# Design review: an antibody Fv against an XRE family regulator

The target is an XRE family transcriptional regulator from Eubacteriales, possibly a single domain of the full protein.

Target sequence: MKAKYIGERITELRLKMEVSEYQMSYDLGHNKNYIRAITSGRSLPSVTGLFDIIDYFGLTPSEFFDTDYWNDMSEDL

Starting Fv: VH: EVQLVQSGAEVKKPGESLKISCKGSGYSFSKYFLGWVRQMPGKGLEWMGFILANLGGTNYAPSFQGQVTISADKSISTAYLQWSSLKASDTAMYYCARIRKNIRLRALDSWGQGTLVTVSS VL: DIQMTQSPSSLSASVGDRVTITCRASQSISSRLAWYQQKPGKAPKLLIYAASSLQSGVPSRFSGSGSGTDFTLTISSLQPEDFATYYCQQSYSLPFTFGQGTKVEIK

Here is the predicted structure of the unmutated complex.
């Protein structure tokens, strides 16, 4: 569930930035499949990797997670 | 070739508003962070903050939060720096600059020519 | 905020001299440091990024070294066009911060 959020949030922001998963992986200093592996649900970024992704979008961590989708998940608790 | 062209010099009085511009060409403007740097007369460089036009997200250095507004119009590849009420201490040269995309190689790799803002009573 | 401290604040040198400018960060910034050159009345120009990578079009007499907290810009043989003010800048964390600058003057 939380892993799905990270992949979907990255995809949303990446599309607004008009950058491919390929290019974003290289911009983060990773192999070309790095972002695809995260967005497909095959892997999670490390804590450092997640903060690099958030910084790539120019967001604070709170801005990355302050969405209706994330907040709706917390209501299920 | 990457170019950032800034609006012309401004002479203003305290309390007036001002909006200066930075137009990018030769690259995909809205996909890069565009930062602003202040240089007061005879002083060093000060980081003000940036915008990413595709996301509309801004970030301000703490001393500039609430003092200026950074914005962009991606349809004309232009970023803006704006004051609602200028102070004499706002007298400075203001540069825009493009931030390199690669997070590990980030630097201000292309600079505008600068806009001199003079605020005097 | 990460404080960047340059040394010296100014120096005088002759054409052909080897010039060394240092930059110290108040905490580790890995290798996320850039060097800029600024001539009077002109915008700054990127020289070095990622501590040691030479920007395209910058003469090879410029070099950068260091990681962590201590960084160095070296001009191996000073040329007349190198008389300028030099700034370091960290890009490790927001807000980005600059050193106070080092003015290189003709002796």
């Amino acid at each position: 569930m939380k892993a799905k959020y990270i992949g979907e949030r990255i995809t949303e922001l990446r599309l607004k930035m008009e950058v491919s998963e390929y290019q974003m992986s290289y911009d983060l200093g990773h192999n070309k499949n790095y972002i695809r592996a995260i967005t497909s649900g095959r892997s999670l970024p490390s804590v450092t990797g997640l903060f690099d992704i958030i910084d790539y979008f120019g967001l604070t961590p709170s801005e990355f997670f302050d969405t209706d989708y994330w907040n709706d998940m917390s209501e299920d608790l | 070739e990457v170019q950032l062209v800034q609006s012309g010099a401004e002479v203003k009085k305290p309390g007036e508003s001002l909006k200066i511009s930075c137009k990018g060409s030769g690259y995909s403007f809205s996909k890069y962070f565009l930062g602003w740097v202040r240089q007061m007369p005879g002083k060093g460089l000060e980081w003000m903050g940036f915008i990413l036009a595709n996301l509309g997200g801004t970030n301000y250095a703490p001393s500039f939060q609430g003092q200026v507004t950074i914005s962009a119009d991606k349809s004309i590849s232009t970023a803006y720096l704006q004051w609602s009420s200028l102070k004499a201490s706002d007298t400075a040269m203001y540069y825009c600059a493009r931030i390199r995309k690669n997070i590990r190689l980030r630097a201000l790799d292309s600079w505008g020519q600068g806009t001199l803002v003079t605020v005097s009573s | 905020d990460i404080q960047m401290t340059q040394s010296p604040s100014s120096l005088s040198a002759s054409v052909g001299d080897r010039v060394t400018i240092t930059c110290r960060a108040s905490q580790s910034i890995s290798s996320r440091l850039a060097w800029y050159q600024q001539k009077p009345g002109k915008a700054p120009k990127l020289l070095i990024y990622a501590a040691s990578s030479l920007q395209s079009g910058v003469p090879s007499r410029f070099s950068g070294s260091g990681s962590g907290t201590d960084f160095t810009l070296t001009i191996s043989s000073l040329q007349p066009e190198d008389f300028a003010t030099y700034y370091c800048q960290q890009s490790y964390s927001l807000p980005f911060t600059f050193g106070q600058g080092t003015k290189v003057e003709i002796k």

The site is mostly helical, with hydrophobic and aromatic residues (Leu13, Met17, Leu28, Tyr56, Phe57), polar ones (Lys16, Gln23) and acids (Asp27, Asp52, Asp55). Loops contribute Glu18, Val19, Gly29, Gly58 and Leu59.

All structures and binding effects described here are computed predictions, not measurements. Binder residues carry a VH or VL prefix and are numbered sequentially along each chain; residues without a prefix belong to the target. Each variant is compared with the reference, the best design up to that point. The first reference is the starting Fv, which cannot be placed reliably on the target.

## CDR-H2 position 52 and the CDR-H3 loop

VH Leu52→Glu puts an acid in place of a hydrophobic CDR-H2 residue whose contacts are undefined. Against the target, this form is predicted to perform worse than the reference. Its placement is also uncertain, so no contact explains the loss.

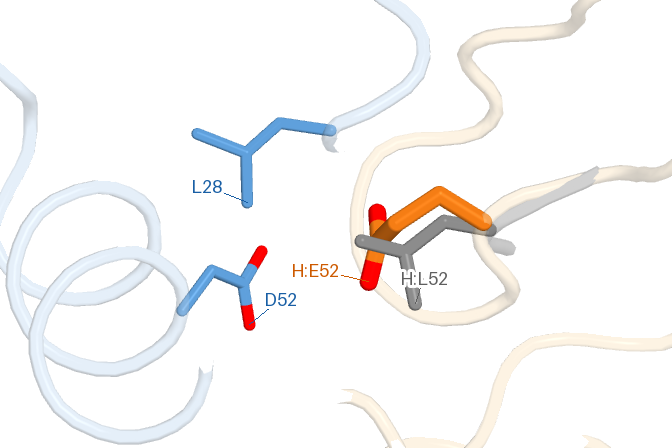
VH Leu52→Glu near target Leu28 and Asp52, with the old binder laid onto the new pose, the old side chain gray, the new one orange and target residues blue. Here and below, any dashes link polar atoms that lie close in one sampled model; the discussion ignores those that don't recur across predictions.

VH Arg106→Ile exchanges a CDR-H3 cation, with no assignable partner, for a branched hydrocarbon. The computed result is a loss relative to the reference. No dependable binding mode emerges.

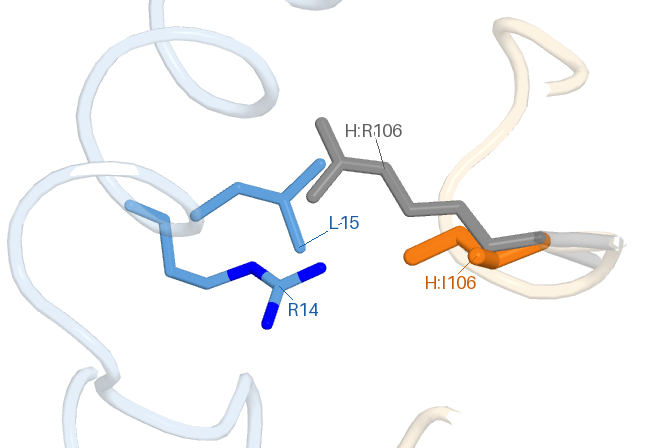
VH Arg106→Ile near target Arg14 and Leu15, with the old binder laid onto the new pose.

VH Arg106→Asn replaces the same arginine with a short, neutral amide. Upon this substitution, the complex is expected to form less readily. The pose remains unresolved, but losses with both a hydrophobic and a polar replacement suggest that arginine's charge or reach is useful.

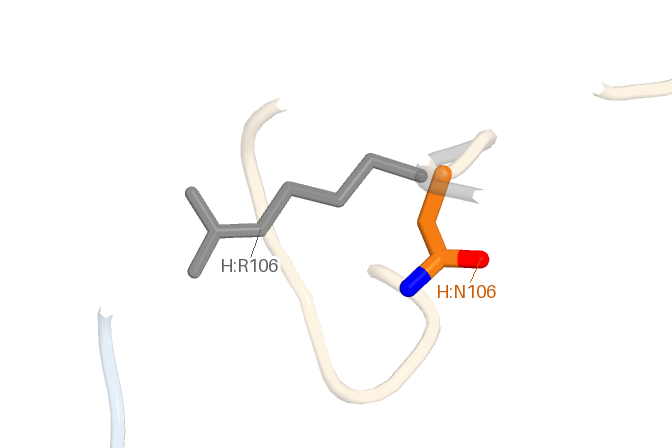
VH Arg106→Asn, with the old binder laid onto the new pose and no target residue close enough to draw.

VH Asn102→Lys adds a positive charge at another CDR-H3 position without known contacts. Predicted binding is essentially unchanged. The Fv still lacks a settled position, and the starting design remains the reference.

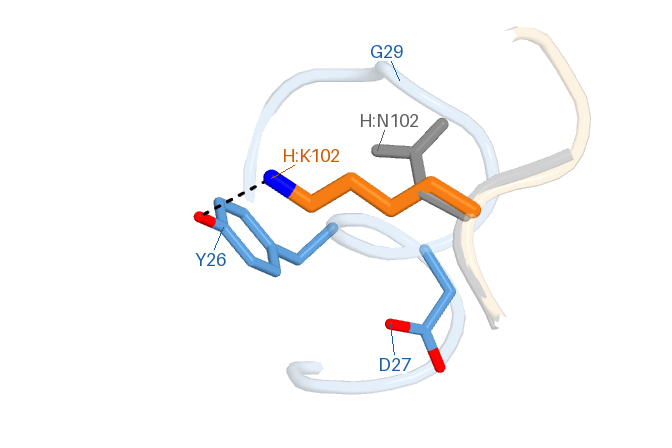
VH Asn102→Lys with target Tyr26, Asp27 and Gly29.

VH Lys101→Arg keeps the charge of a lysine whose partners are likewise undefined. The binder is predicted to be far tighter than the reference. It now takes a defined pose, with VH Arg101 lying against Met17 and Val19 and forming a salt bridge to Asp27. Since charge is conserved, the advantage probably comes from the flat guanidinium group, which can pair with a carboxylate while covering neighboring surface. This substitution is carried forward.

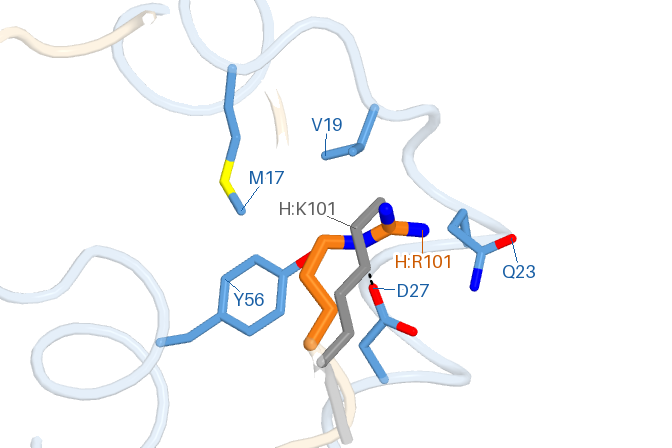
VH Lys101→Arg with target Met17, Val19, Gln23, Asp27 and Tyr56.

## The surface around target Met17

VH Asn54→Phe + VH Arg101→Leu makes two polar positions hydrophobic. VH Asn54 rests on Lys16 and Met17 and hydrogen-bonds to their backbone, while VH Arg101 contacts Met17, Val19 and Asp27. This form is predicted to perform far worse than the reference, and its pose is no longer reliable. Neither new side chain can supply the original polar bonds, a plausible cause, although the two effects cannot be separated.

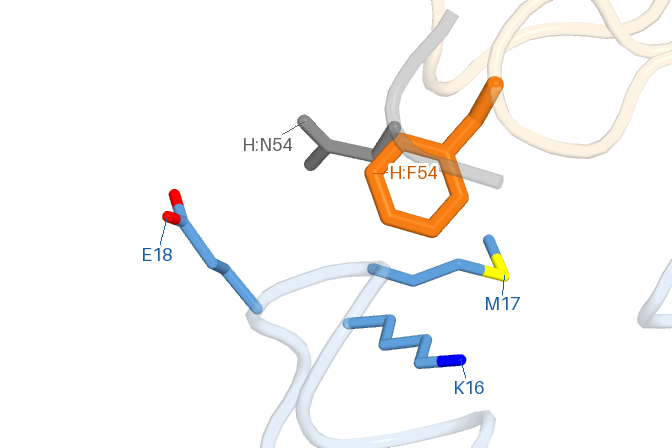
VH Asn54→Phe with target Lys16, Met17 and Glu18.

VH Leu55→Arg + VH Asn102→Lys introduces two positive charges. VH Leu55 sits against Leu13, Lys16 and Phe57; VH Asn102 touches Asp27 and hydrogen-bonds to the Tyr26 backbone. The modelled result is a large loss, with no trustworthy placement. Arginine is the likelier culprit, since it brings charge to a largely hydrophobic patch beside Lys16. The lysine substitution alone is neutral in the starting design, though that is a different background.

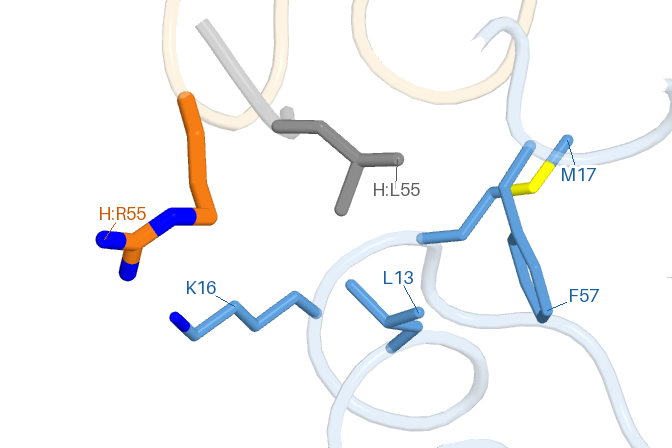
VH Leu55→Arg with target Leu13, Lys16, Met17 and Phe57, the variant laid onto the earlier design's pose.

VH Leu55→Val shortens the side chain facing Leu13, Lys16 and Phe57 while keeping it hydrophobic. The complex is expected to form less readily. Valine only grazes those residues and Met17, suggesting that the patch needs leucine's reach. Elsewhere, VH Phe33 loses contact with Tyr56, VH Asn54 loses its bond to the Met17 backbone, and VH Lys31 trades a backbone hydrogen bond at Glu18 for a salt bridge with that residue.

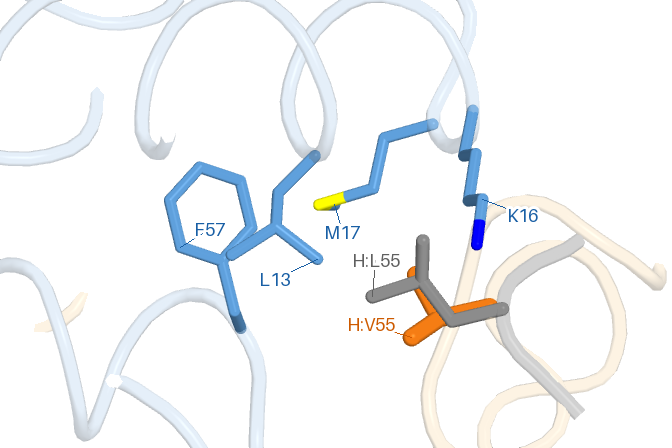
VH Leu55→Val with target Leu13, Lys16, Met17 and Phe57.

VH Arg101→Ser puts a small hydroxyl side chain where arginine spans Met17, Val19 and Asp27. Predicted binding deteriorates sharply, and the Fv loses its defined position. Serine is presumably too short to cover this surface, and it has no charge to offer Asp27.

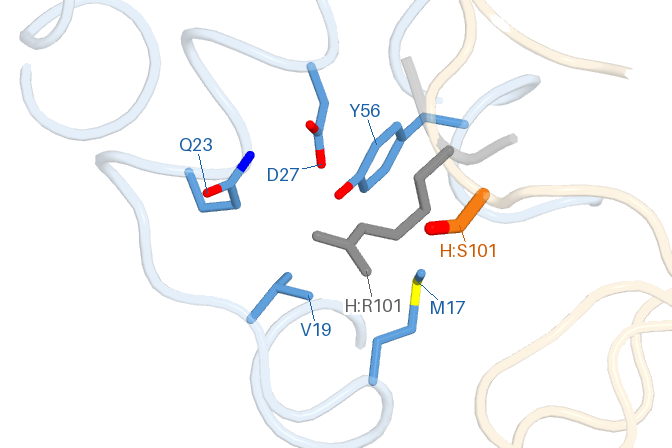
VH Arg101→Ser with target Met17, Val19, Gln23, Asp27 and Tyr56.

## CDR-H2 and the target's Gly58 loop

VH Gly57→Asn adds a side chain at a position with no persistent target contact. The binder is predicted to be tighter than the reference. The asparagine hydrogen-bonds to the backbone of target Phe57 and Gly58 and leans on Leu59. An amide can both donate and accept hydrogen bonds, which probably suits this accessible stretch of main chain. The variant becomes the reference.

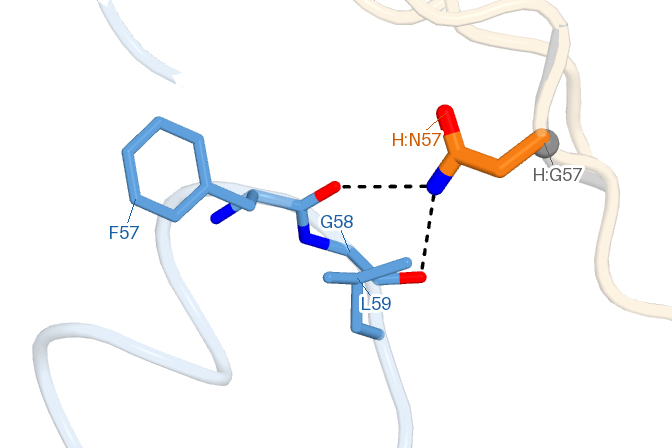
VH Gly57→Asn with target Phe57, Gly58 and Leu59.

## CDR-H3 along target Tyr26 to Gly29

VH Asn102→Lys is now made in a background where the asparagine rests on Asp27. In the model, this form performs on a par with the reference. Lysine contacts Tyr26 and Asp27 and hydrogen-bonds to Tyr26, while VH Arg104 gains a bond to the Leu28 backbone and a salt bridge with Asp52. The cost of desolvating and ordering flexible side chains may offset these additions. The substitution is not kept.

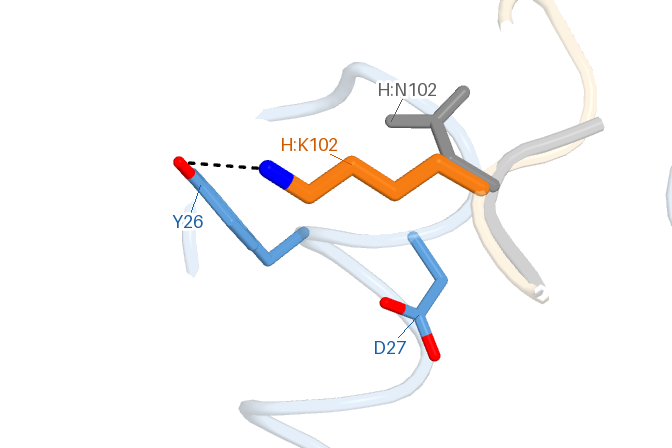
VH Asn102→Lys with target Tyr26 and Asp27.

VH Arg104→Pro replaces a residue that only brushes Leu28 and Gly29. The computed result is a loss relative to the reference. Proline settles against Leu28, but VH Arg101 loses its packing with Met17 and Val19, and VH Arg106 loses its bond to the Tyr56 backbone. Proline's constrained backbone may reshape the loop at its neighbors' expense.

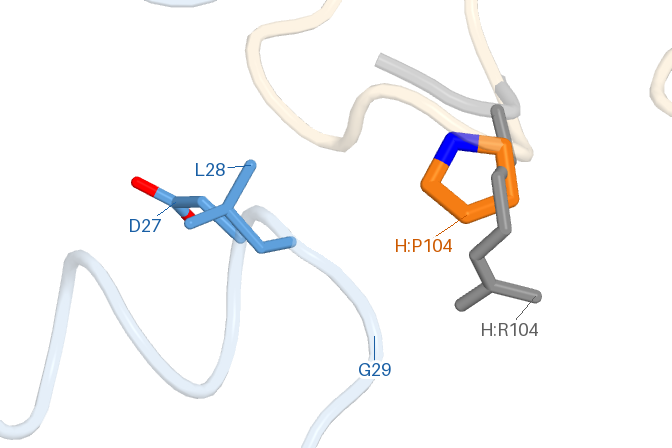
VH Arg104→Pro with target Asp27, Leu28 and Gly29.

## The aromatics facing target Gly58, and the rim

VH Phe33→His alters a CDR-H1 ring that lies against Tyr56, Phe57 and Gly58. The complex is expected to form far less readily, and no reliable pose remains. The smaller, more polar imidazole probably cannot reproduce the phenyl ring's packing.

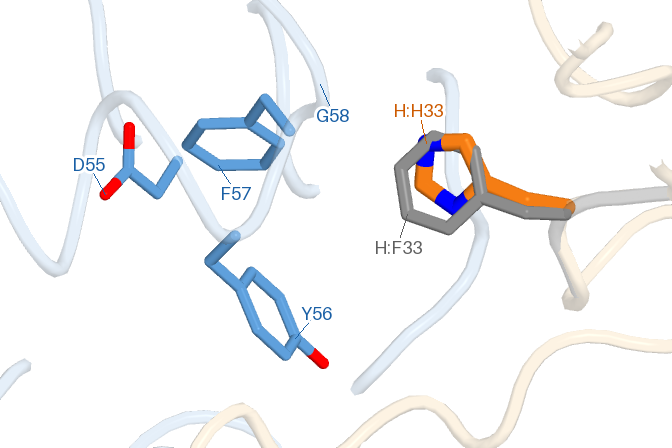
VH Phe33→His with target Asp55, Tyr56, Phe57 and Gly58, the variant laid onto the earlier design's pose.

VH Phe50→Trp + VH Asn102→Glu changes residues that touch Gly58 and Asp27, respectively. Predicted binding improves, and both substitutions are carried forward. Each new side chain only skims its predecessor's partner, so the benefit may be indirect. VH Arg104 gains a bond to the Leu28 backbone and a salt bridge with Asp52, and VH Arg101 exchanges contact with Val19 for Gln23. Meanwhile, VH Arg106 loses its Tyr56 backbone bond and VL Arg32 its salt bridge with Asp52. The same VH Arg104 contacts appear with VH Asn102→Lys without a gain, so they do not fully explain this result, and neither substitution can be credited alone.

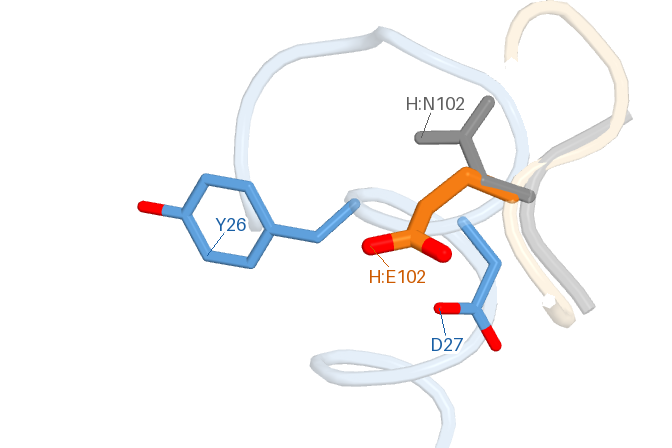
VH Asn102→Glu with target Tyr26 and Asp27.

VH Ser30→Ala removes a hydroxyl from a CDR-H1 residue with no lasting target contact. Modelled binding is about level with the reference. Alanine does not engage the target either, which probably accounts for the indifference, and serine stays.

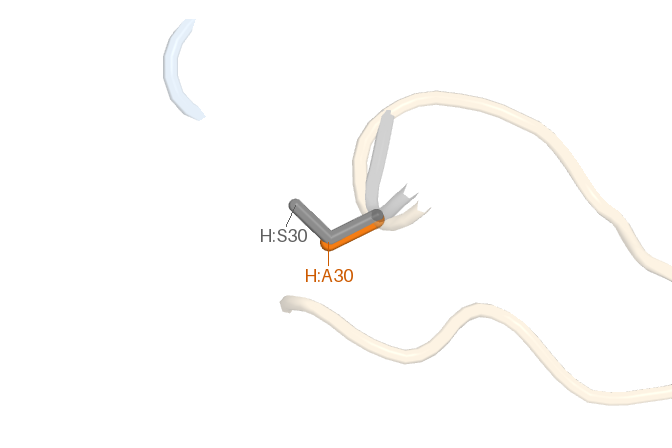
VH Ser30→Ala, with no target residue close enough to draw.

## Contacts at target Asp27 and Asp55 to Leu59

VH Asn57→Gly + VH Arg101→Gly removes two side chains. VH Asn57 bonds to the backbone of Phe57 and Gly58 and touches Leu59; VH Arg101 lies against Met17, Gln23, Asp27 and Tyr56, with a salt bridge to Asp27. This form is predicted to perform far worse than the reference. It cannot be placed with confidence, plausibly because two separate anchors disappear together.

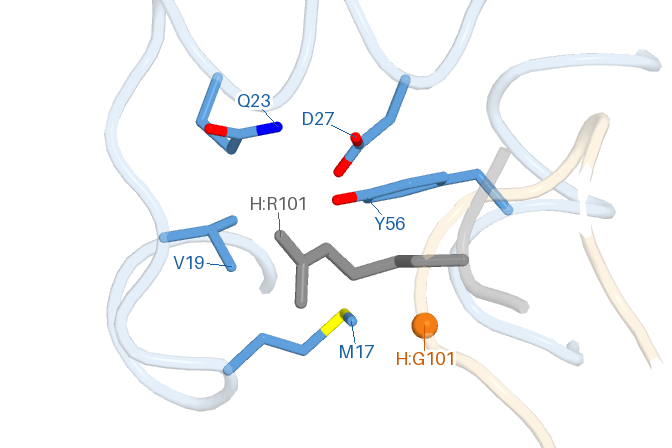
VH Arg101→Gly, one substitution of the pair, with target Met17, Val19, Gln23, Asp27 and Tyr56.

VH Arg101→Gly alone removes the same arginine, with its packing and Asp27 salt bridge, but leaves VH Asn57. The computed result is a loss, though smaller than the pair's. The pose survives, with glycine in faint contact with Asp27 and Tyr56 and VH Arg106 regaining its Tyr56 backbone bond. The comparison suggests that VH Asn57 helps hold the Fv in place without the arginine. That may also be why VH Arg101→Ser, made in a background lacking this asparagine, costs more.

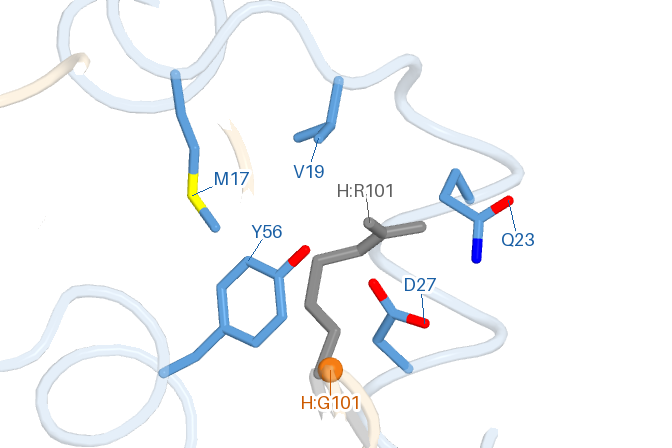
VH Arg101→Gly with target Met17, Val19, Gln23, Asp27 and Tyr56.

VH Phe33→Tyr + VL Arg32→Lys adds a hydroxyl to the ring resting on Phe57 and Gly58 and changes a CDR-L1 residue that just reaches Asp55. The complex is expected to form far less readily. Tyrosine hydrogen-bonds to the backbone of Tyr56, Phe57 and Gly58, while lysine makes no consistent contact. VH Asn54 loses its packing against Lys16, as does VH Asn57 against Leu59. The new polar bonds may be a poor exchange for close packing, consistent with the histidine result, but the VL substitution could share the blame.

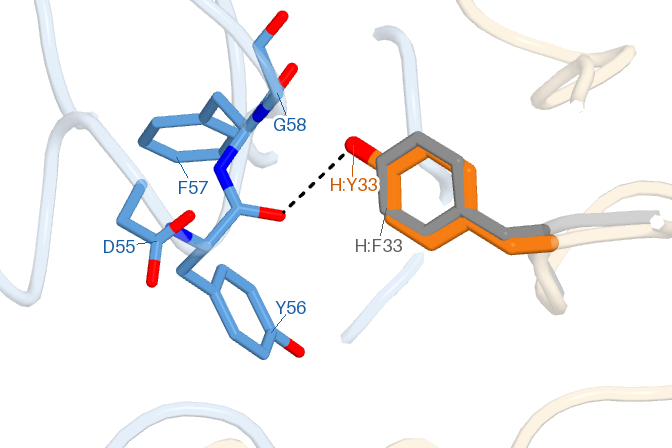
VH Phe33→Tyr with target Asp55, Tyr56, Phe57 and Gly58.

## The whole interface

The best design overall carries VH Phe50→Trp + VH Gly57→Asn + VH Lys101→Arg + VH Asn102→Glu, with VL unchanged. It is predicted to bind far better than the starting Fv, through a confidently modelled interface.

Final Fv: VH: EVQLVQSGAEVKKPGESLKISCKGSGYSFSKYFLGWVRQMPGKGLEWMGWILANLGNTNYAPSFQGQVTISADKSISTAYLQWSSLKASDTAMYYCARIRREIRLRALDSWGQGTLVTVSS VL: DIQMTQSPSSLSASVGDRVTITCRASQSISSRLAWYQQKPGKAPKLLIYAASSLQSGVPSRFSGSGSGTDFTLTISSLQPEDFATYYCQQSYSLPFTFGQGTKVEIK

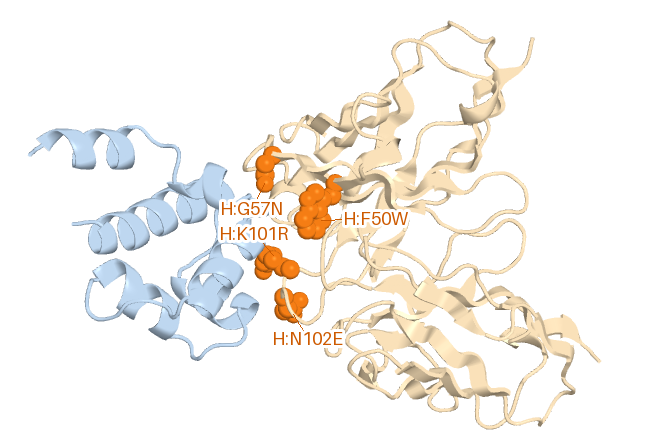
The whole final complex, with the target pale blue, the binder pale orange and side chains that differ from the start as orange spheres.

The predictions favor an arginine-rich CDR-H3 facing the target's acids. VH Arg101 is the best-supported choice, pairing with Asp27 while covering Met17, Gln23 and Tyr56. VH Arg104 pairs with Asp52 and VH Arg106 with Asp55. VH Ile103, never varied, makes a main-chain hydrogen bond with Asp27 and lies against Leu28, Asp52 and Tyr56.

In the other VH loops, they favor hydrophobic packing alongside amides that bond to target backbone. VH Leu55 covers Leu13, Lys16, Met17 and Phe57, VH Leu52 meets Met17, and VH Phe33 rests on Phe57 and Gly58. VH Asn57 bonds to the main chain at Phe57 and Gly58, and VH Asn54 does so at Met17, with the untested VH Lys31 adding a similar bond at Glu18. VH positions 30 and 102 appear tolerant, while VH Trp50 and VH Glu102 are supported only as a pair.

The predictions disfavor lysine or small residues at VH 101, proline at VH 104, and isoleucine or asparagine at VH 106. They also argue against an acid at VH 52, a more polar ring at VH 33, and a shorter side chain, or probably a charged one, at VH 55. Extra polar bonds do not reliably improve modelled binding, especially when existing packing is lost along the way.